# Minibinder interface review: a Rhabditida NR LBD domain-containing protein

The target was an NR LBD domain-containing protein from Rhabditida.

Target sequence: MGREKDVSTRLIRPTIPEFDISRLLLFVERWDPDWEHDASIKIFDEGIAQYMLTDIESHYKYMAALILSKPSLRCRLVDKEPDDILDAEGNRITLVRRFRPAFV

Starting minibinder: QREELLEEFLKASAKPKDKVAKKLKKKFIKEPISRNPKKMPIEELFNFLVEFLYENRGLFKEEEEEEEQ

Folding the sequences together gives this model.
């Protein structure tokens, strides 16, 4: 069981190479205030105050939170670094090895 | 009658996310994307969002000022 932690949004990085724009707009448009606090966004601690997103839904919630200028998110820390992420079609997604957002 | 007034009050308190979503949709439509598929590479998306957030950097400040008033 992973524990929960409040993490600055700037310390979280995405790991998928592309986003579906329609889906992203839907998450922004139908943002649920609970997502900021319910620890439904899952991350893995990479050390040195950096966290990687571990699943597709967490990516869309995170991106929506960035767009809506949320400064921090209550996240769930998972124990295992993700190897593969499967999209909705079952295709294996090659994780982005090194990408750090430059919003600041 | 009371129910109708309550519904109009809830509508009048539209959330900031609706305003942000509308501006974001306009930016995607206004600026043609060379691949113009429904999917955008993460590097391109973040460049787009940096520009969007900069252009709208006062959006949340203006709403906060109105709420303080």
């Amino acid at each position: 069981m992973g524990r929960e932690k409040d993490v600055s949004t700037r310390l979280i990085r995405p790991t998928i190479p592309e986003f579906d724009i329609s889906r992203l707009l839907l998450f922004v448009e139908r943002w649920d205030p609970d997502w900021e606090h319910d620890a439904s966004i899952k991350i893995f601690d990479e050390g040195i105050a950096q966290y990687m997103l571990t699943d597709i839904e967490s990516h869309y919630k995170y991106m929506a939170a960035l767009i809506l200028s949320k400064p921090s998110l209550r996240c769930r820390l998972v124990d295992k670094e993700p190897d593969d992420i499967l999209d909705a079609e079952g295709n294996r997604i090659t994780l982005v090895r090194r990408f750090r957002p430059a919003f600041v | 009658q009371r129910e109708e007034l309550l519904e109009e009050f809830l509508k009048a308190s539209a959330k900031p996310k609706d305003k942000v979503a509308k501006k974001l949709k306009k930016k995607f439509i206004k600026e043609p994307i060379s691949r113009n598929p429904k999917k955008m590479p993460i590097e391109e998306l973040f460049n787009f969002l940096v520009e969007f957030l900069y252009e709208n950097r006062g959006l949340f400040k203006e709403e906060e000022e109105e709420e303080e008033q």

All structures and binding effects described here were computed, and however reasonable they seem, none was measured.

## Helix 2 and the short strand

The first candidate, K17E+F28Y+R35Y, was predicted to diminish binding. In the starting design, binder K17 lay against target W31 and L68, binder F28 rested on target I21 and L25, and R35 had no lasting contact. The candidate could not be placed reliably on the target. Reversing a charge or bringing a hydroxyl to an aliphatic patch may have been responsible, but the effects could not be separated.

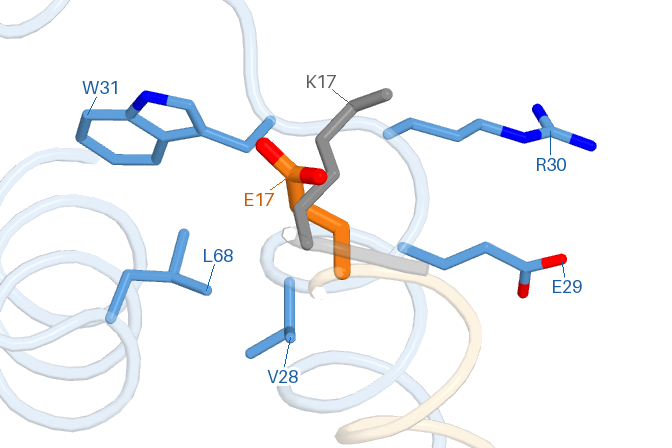
K17E near target E29, W31 and L68, with the old side chain in gray, the new one in orange and target residues in blue. The close-ups each come from a single predicted structure, whose polar contacts are dashed; some don't hold up in repeat predictions, and the text doesn't count them.

D18F+A21I+K39I+P41V produced a large predicted loss against the same baseline. Binder A21 had packed against target E29, which D18 only grazed. On the binder's short strand, K39 had leaned on target E18, with P41 at the edge of target P17 and E18. No dependable complex emerged. The new side chains were all hydrophobic, plausibly a poor match for these acidic neighbors.

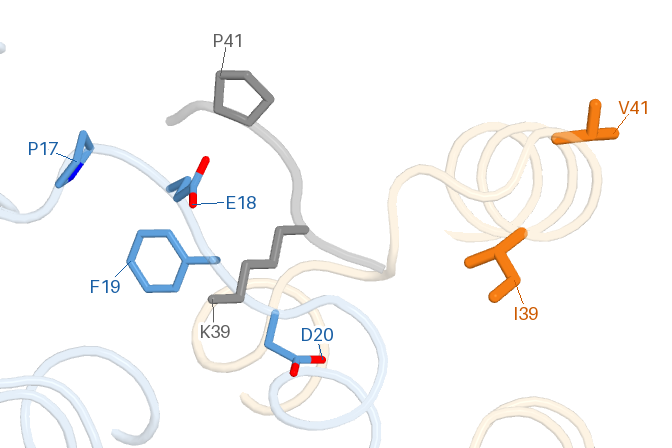
K39I+P41V, overlaid on the baseline pose beside target P17, E18 and F19.

## Helix 3 and its hydrophobic groove

K38Y+I42E+E43L was also a predicted loss. Binder I42 had nestled among target P14, P17, F19 and F99, and E43 had touched F99 too. Binder K38 had formed a backbone hydrogen bond with target I21, which a different side chain could in principle retain. The new binding mode was uncertain, but a carboxylate in the nonpolar pocket at position 42 was a likely liability.

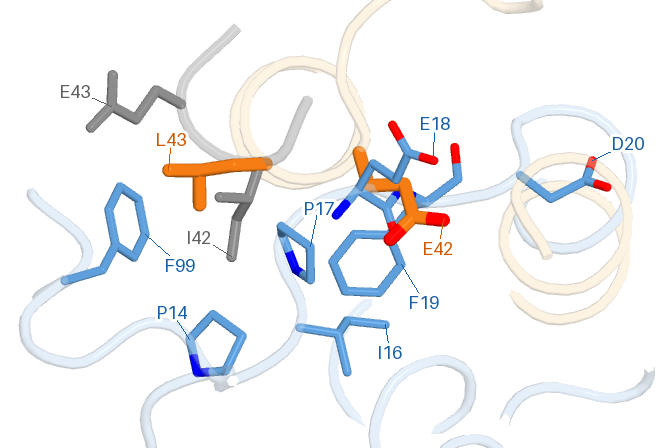
I42E+E43L, superimposed on the baseline pose near target P14, P17, F19 and F99.

Combining L24Y+I42T+F46P+F60M was predicted to weaken binding. Binder F46 had filled a groove lined by target P14, M63, L66, F99, P101 and F103. Binder L24 had met target L25 and I67, while F60 had no stable partner. The model gave no trustworthy arrangement. Proline removed the aromatic ring and probably disturbed helix 3, and threonine made position 42 more polar.

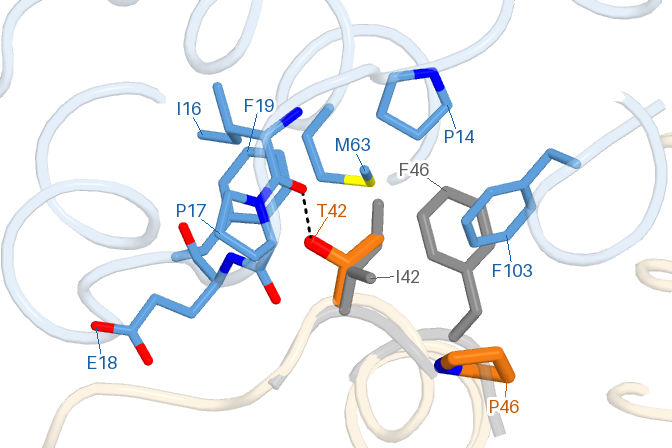
I42T+F46P beside target P14, P17, F19, M63 and F103.

For I42V+L49I+G58Y, predicted binding was essentially unchanged, and the starting design remained the baseline. Binder V42 preserved the packing of isoleucine and its backbone hydrogen bond to target P17. Binder I49 still met target I67, and Y58, like the glycine before it, did not engage the target. Conservative aliphatic exchanges appeared to be tolerated at 42 and 49.

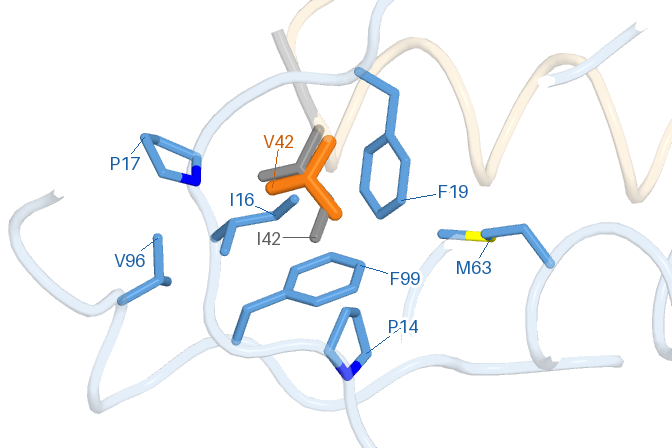
I42V among target P14, P17, F19 and F99.

V20Y+F46M+F60Q led to a predicted loss. Binder V20 had packed against target L68, whereas position 60 had contributed no steady contact. With the complex poorly defined, the cause remained open. Methionine is hydrophobic, but its flexible chain may have filled the groove less well than the flat ring of binder F46.

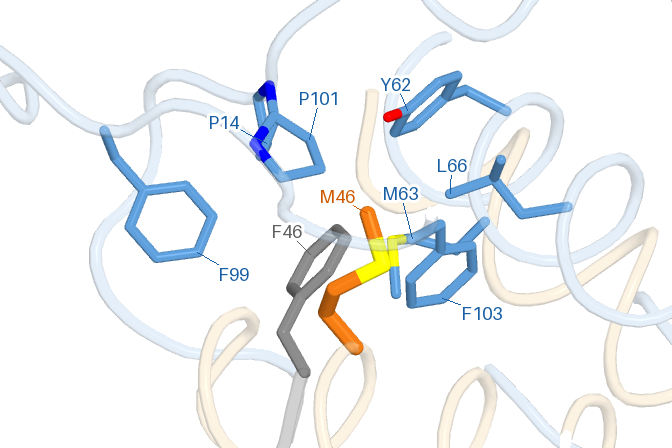
F46M, overlaid on the baseline pose among target P14, M63, L66, F99 and F103.

I42V+F46Y+L53K was predicted to boost binding and became the baseline. Binder Y46 kept most of the phenylalanine's packing, exchanged target F103 for A102 and V104, and hydrogen-bonded to target Y62. Binder L53 had simply packed on target I67 and F103. Lysine lay along I67 and V104 and added hydrogen bonds to target S69 and the L66 backbone. Since V42 again changed no contacts, the gain probably came from polar tips on side chains that could still pack.

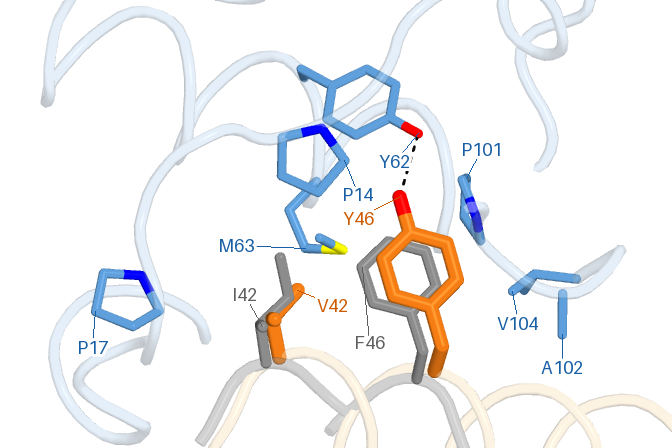
F46Y+I42V with target P14, P17, Y62, M63 and V104.

Against this new baseline, K25R+E43L+K53Q gave a predicted loss. Binder K25 had packed on target L25 and formed a salt bridge with target E29, and binder E43 had rested on target F99. The candidate's position on the target was unresolved. Arginine retained the charge at 25, but the shorter, neutral glutamine may have failed to reproduce the hydrogen bonds of binder K53.

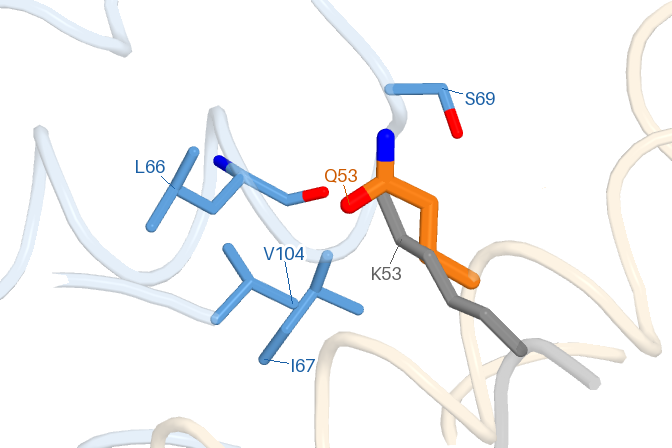
K53Q near target L66, I67, S69 and V104.

I33E+Y46F+K53L was predicted to diminish binding. Binder F46 still occupied the groove but could not hydrogen-bond to target Y62, and L53 kept only the contact with target I67. Neither residue at position 33 engaged the target. This double reversion supported the value of Y46 and K53 together, without distinguishing between them or excluding an effect of I33E.

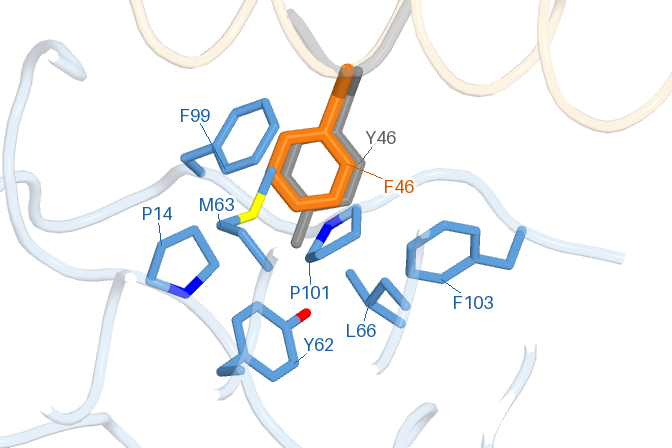
Y46F among target Y62, M63, L66, P101 and F103.

## The helix 2 face and its neighbors

P32A+N36G+P37V brought a predicted gain and was carried forward. Binder A32 packed against target L25, where proline had made no lasting contact. Binder V37 brushed target I21, G36 stayed clear, and the accompanying contacts along helix 2 changed, with binder K25 reaching target V28 and the E29 backbone while K17 and V20 left target L68. The same candidate carried F60L, which remained peripheral near target S69. Removing the prolines may have let the helix and following loop settle more favorably.

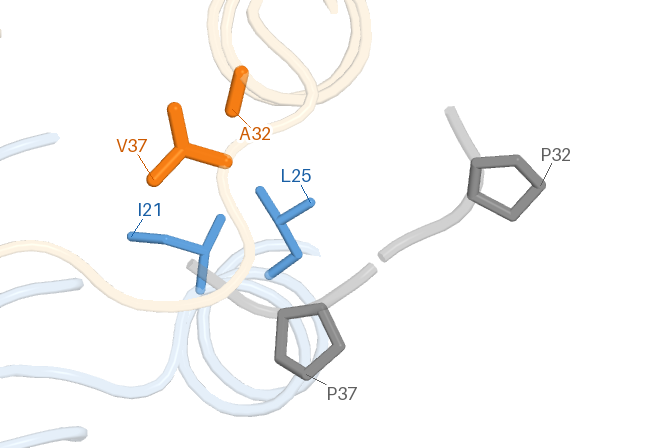
P32A+P37V near target I21 and L25, with the old binder overlaid on the new pose.

A large predicted loss followed from F28L+Y46F+L60E. In the baseline, binder F28 spanned target L24, L25, V28 and I67. Leucine reached only target I21, and the binder shifted. Binder F46 remained in the groove, and E60 lost the faint contact with target S69. The missing ring at 28 was a plausible main cause, although the substitution was not isolated.

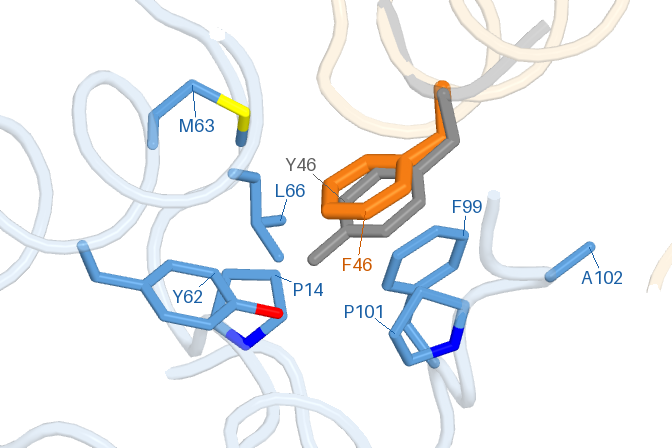
Y46F beside target P14, Y62, M63, L66 and F99.

K39E+E43D+V50I was predicted to reduce binding. Binder K39 had formed a salt bridge with target E18, and glutamate put like charges side by side instead. The shorter binder D43 scarcely reached target F99. Binder I50 packed more closely than valine on target A102 and F103, but any benefit was apparently outweighed, most plausibly by the charge reversal.

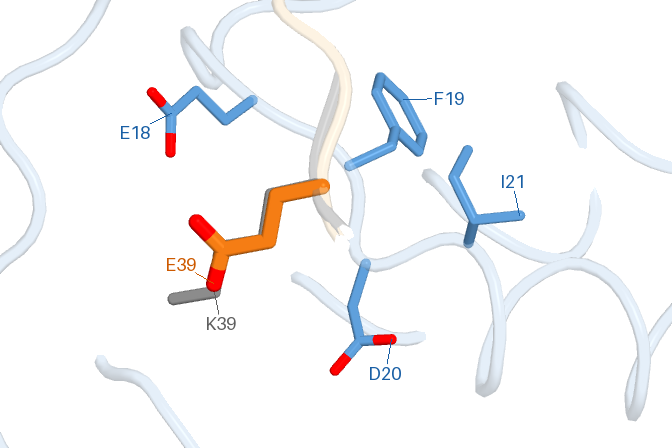
K39E next to target E18, F19 and D20.

With A12L+A21V+L49V came a predicted gain, and the candidate replaced the baseline. Binder V21 packed on target L68, which alanine had only skimmed. Binder V49 maintained the contact with target I67, and L12 found no steady partner. Binder K25 also reached L68, and Y46 recovered its hydrogen bond to target Y62, which the outgoing baseline had lacked. Modest size adjustments may have seated both helices better.

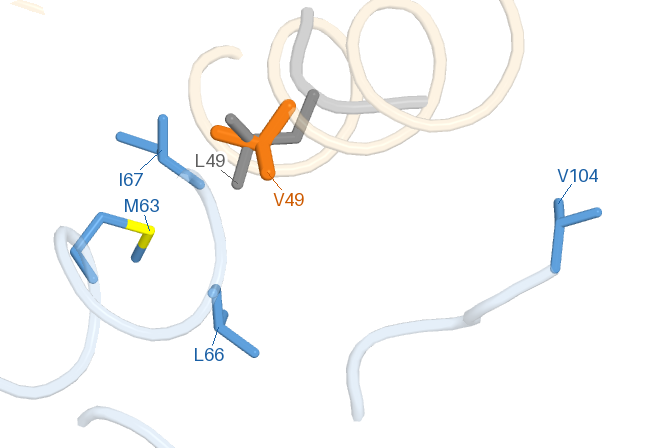
L49V near target M63, L66, I67 and V104.

## Helix 1 and the aromatic contacts

E7K+E8F+E31A was predicted to boost binding and was retained. None of these binder positions made a steady target contact before or after, so direct interactions did not explain the gain. Elsewhere on helix 1, binder L6 and F9 gained packing on target F103, and F9 also met target V104. Removing the glutamates may have altered the binder's charge balance or the placement of that helix.

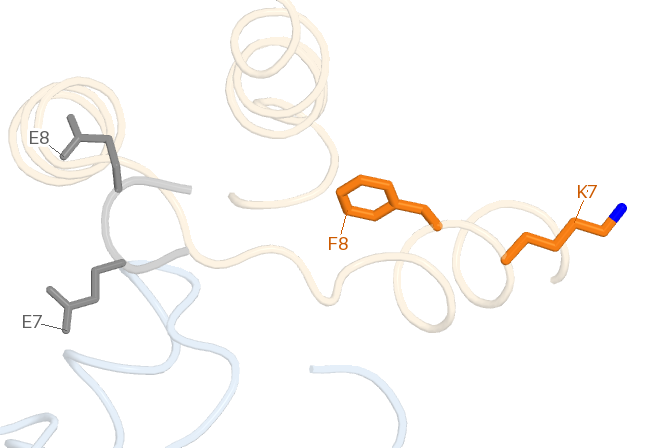
E8F+E7K, with the old binder overlaid on the new pose and no target residue close enough to be drawn.

F28R+K39L+E43F+Y46W was predicted to diminish binding sharply, and no credible complex was obtained. Binder F28 had covered the hydrophobic patch around target L25, a poor setting for arginine, and leucine could not replace the salt bridge from binder K39 to target E18. Binder E43 and Y46 had both touched target F99, where two bulkier rings may have caused crowding. Any of these could have contributed.

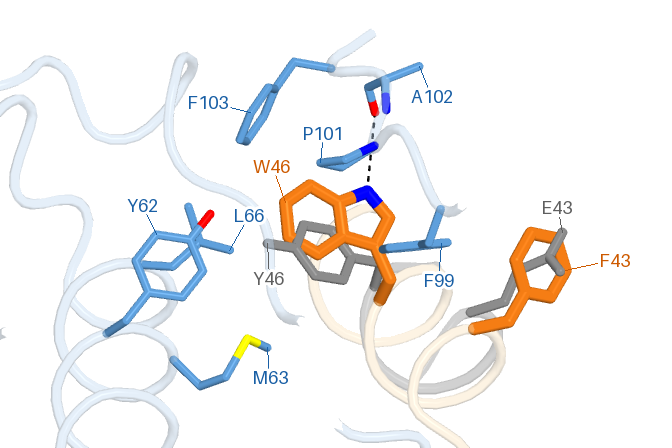
Y46W+E43F near target Y62, M63, L66, F99 and P101.

S13G+A14K+E55D left predicted binding about level and was not adopted. Binder positions 13 and 14 stayed at the fringe near target P71, with 14 also near S69, and position 55 remained out of contact. New hydrogen bonds from the backbone of binder F9 and L12 to target R10 brought no clear advantage.

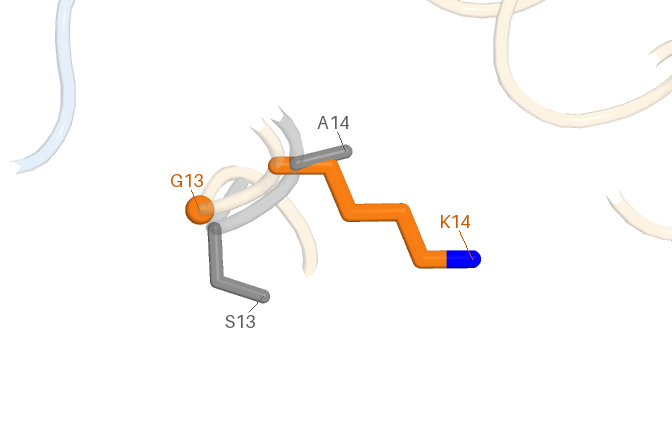
A14K+S13G, with no target residue near enough to be shown.

The predicted loss from F28I+K38E+V50A was large. Like leucine earlier, isoleucine at binder position 28 touched only target I21 in place of the ring's broad patch. Binder A50 nearly lost the contact with target F103, while E38 kept the backbone hydrogen bond to I21. The binder moved, and helix 1 lost its packing on target F103 and V104. The repeated pattern suggested that F28 helped set the binder's orientation.

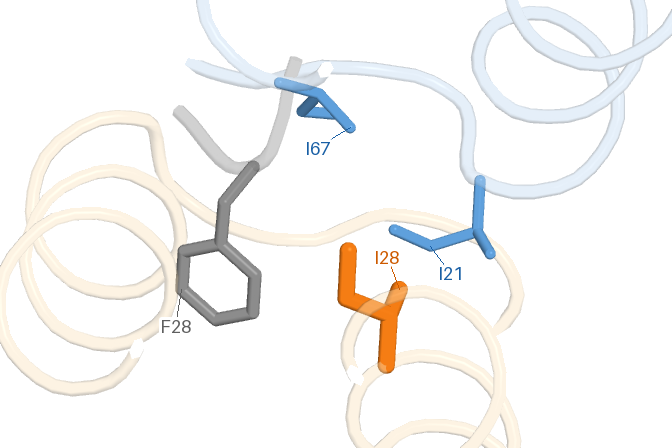
F28I near target I21 and I67, with the old binder overlaid on the new pose.

K39Y+L45F+F52M also resulted in a large predicted loss. Binder Y39 spread over target E18, F19 and D20 but gave up the salt bridge. Binder F45 added target L66 and I67 to leucine's contacts with target F19, L24 and M63, and M52 pressed on I67 where phenylalanine had hardly reached. However, the pose changed and helix 1 again left target F103 and V104. The larger ring at 45 may have displaced the binder despite improving local packing.

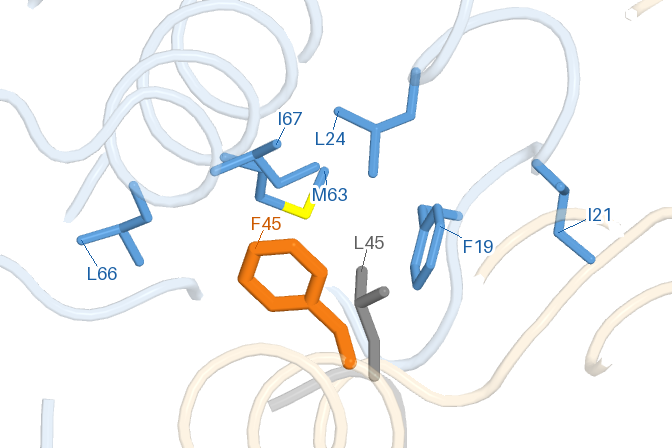
L45F among target F19, L24, M63, L66 and I67.

## The resulting interface

The best design was the baseline established by E7K+E8F+E31A. It showed a large predicted gain over the start and a confidently modelled interface.

Final minibinder: QREELLKFFLKLSAKPKDKVVKKLKKKFIKAAISRGVKKMPVEELYNFVVEFKYENRGLLKEEEEEEEQ

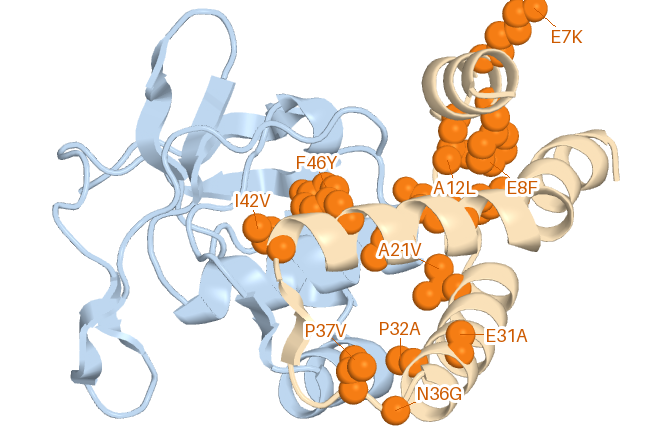
The whole final complex, with the target in pale blue, the binder in pale orange and side chains that differ from the start as orange spheres.

The predictions favored two aromatic anchors on the binder: phenylalanine at 28, over target L24, L25, V28 and I67, and tyrosine at 46, filling the groove and hydrogen-bonding to target Y62. Around them, they favored aliphatic residues of moderate size, with valine or isoleucine at 42, leucine at 45, and valine at 21, 49 and 50. Binder L6 and F9 extended this packing to the target's F103 end.

At the edges, the preferred designs had binder K39 paired with target E18, K53 hydrogen-bonded to the backbone of target L66 and V104, and E43 against target F99. They also preserved the backbone hydrogen bonds from binder 38, 40 and 42 to target I21, F19 and P17.

The predictions argued against replacing F28 or K39, putting polar residues at 42, using proline, methionine or tryptophan at 46, and enlarging L45. Because every candidate combined substitutions, these single-position preferences remained inferences.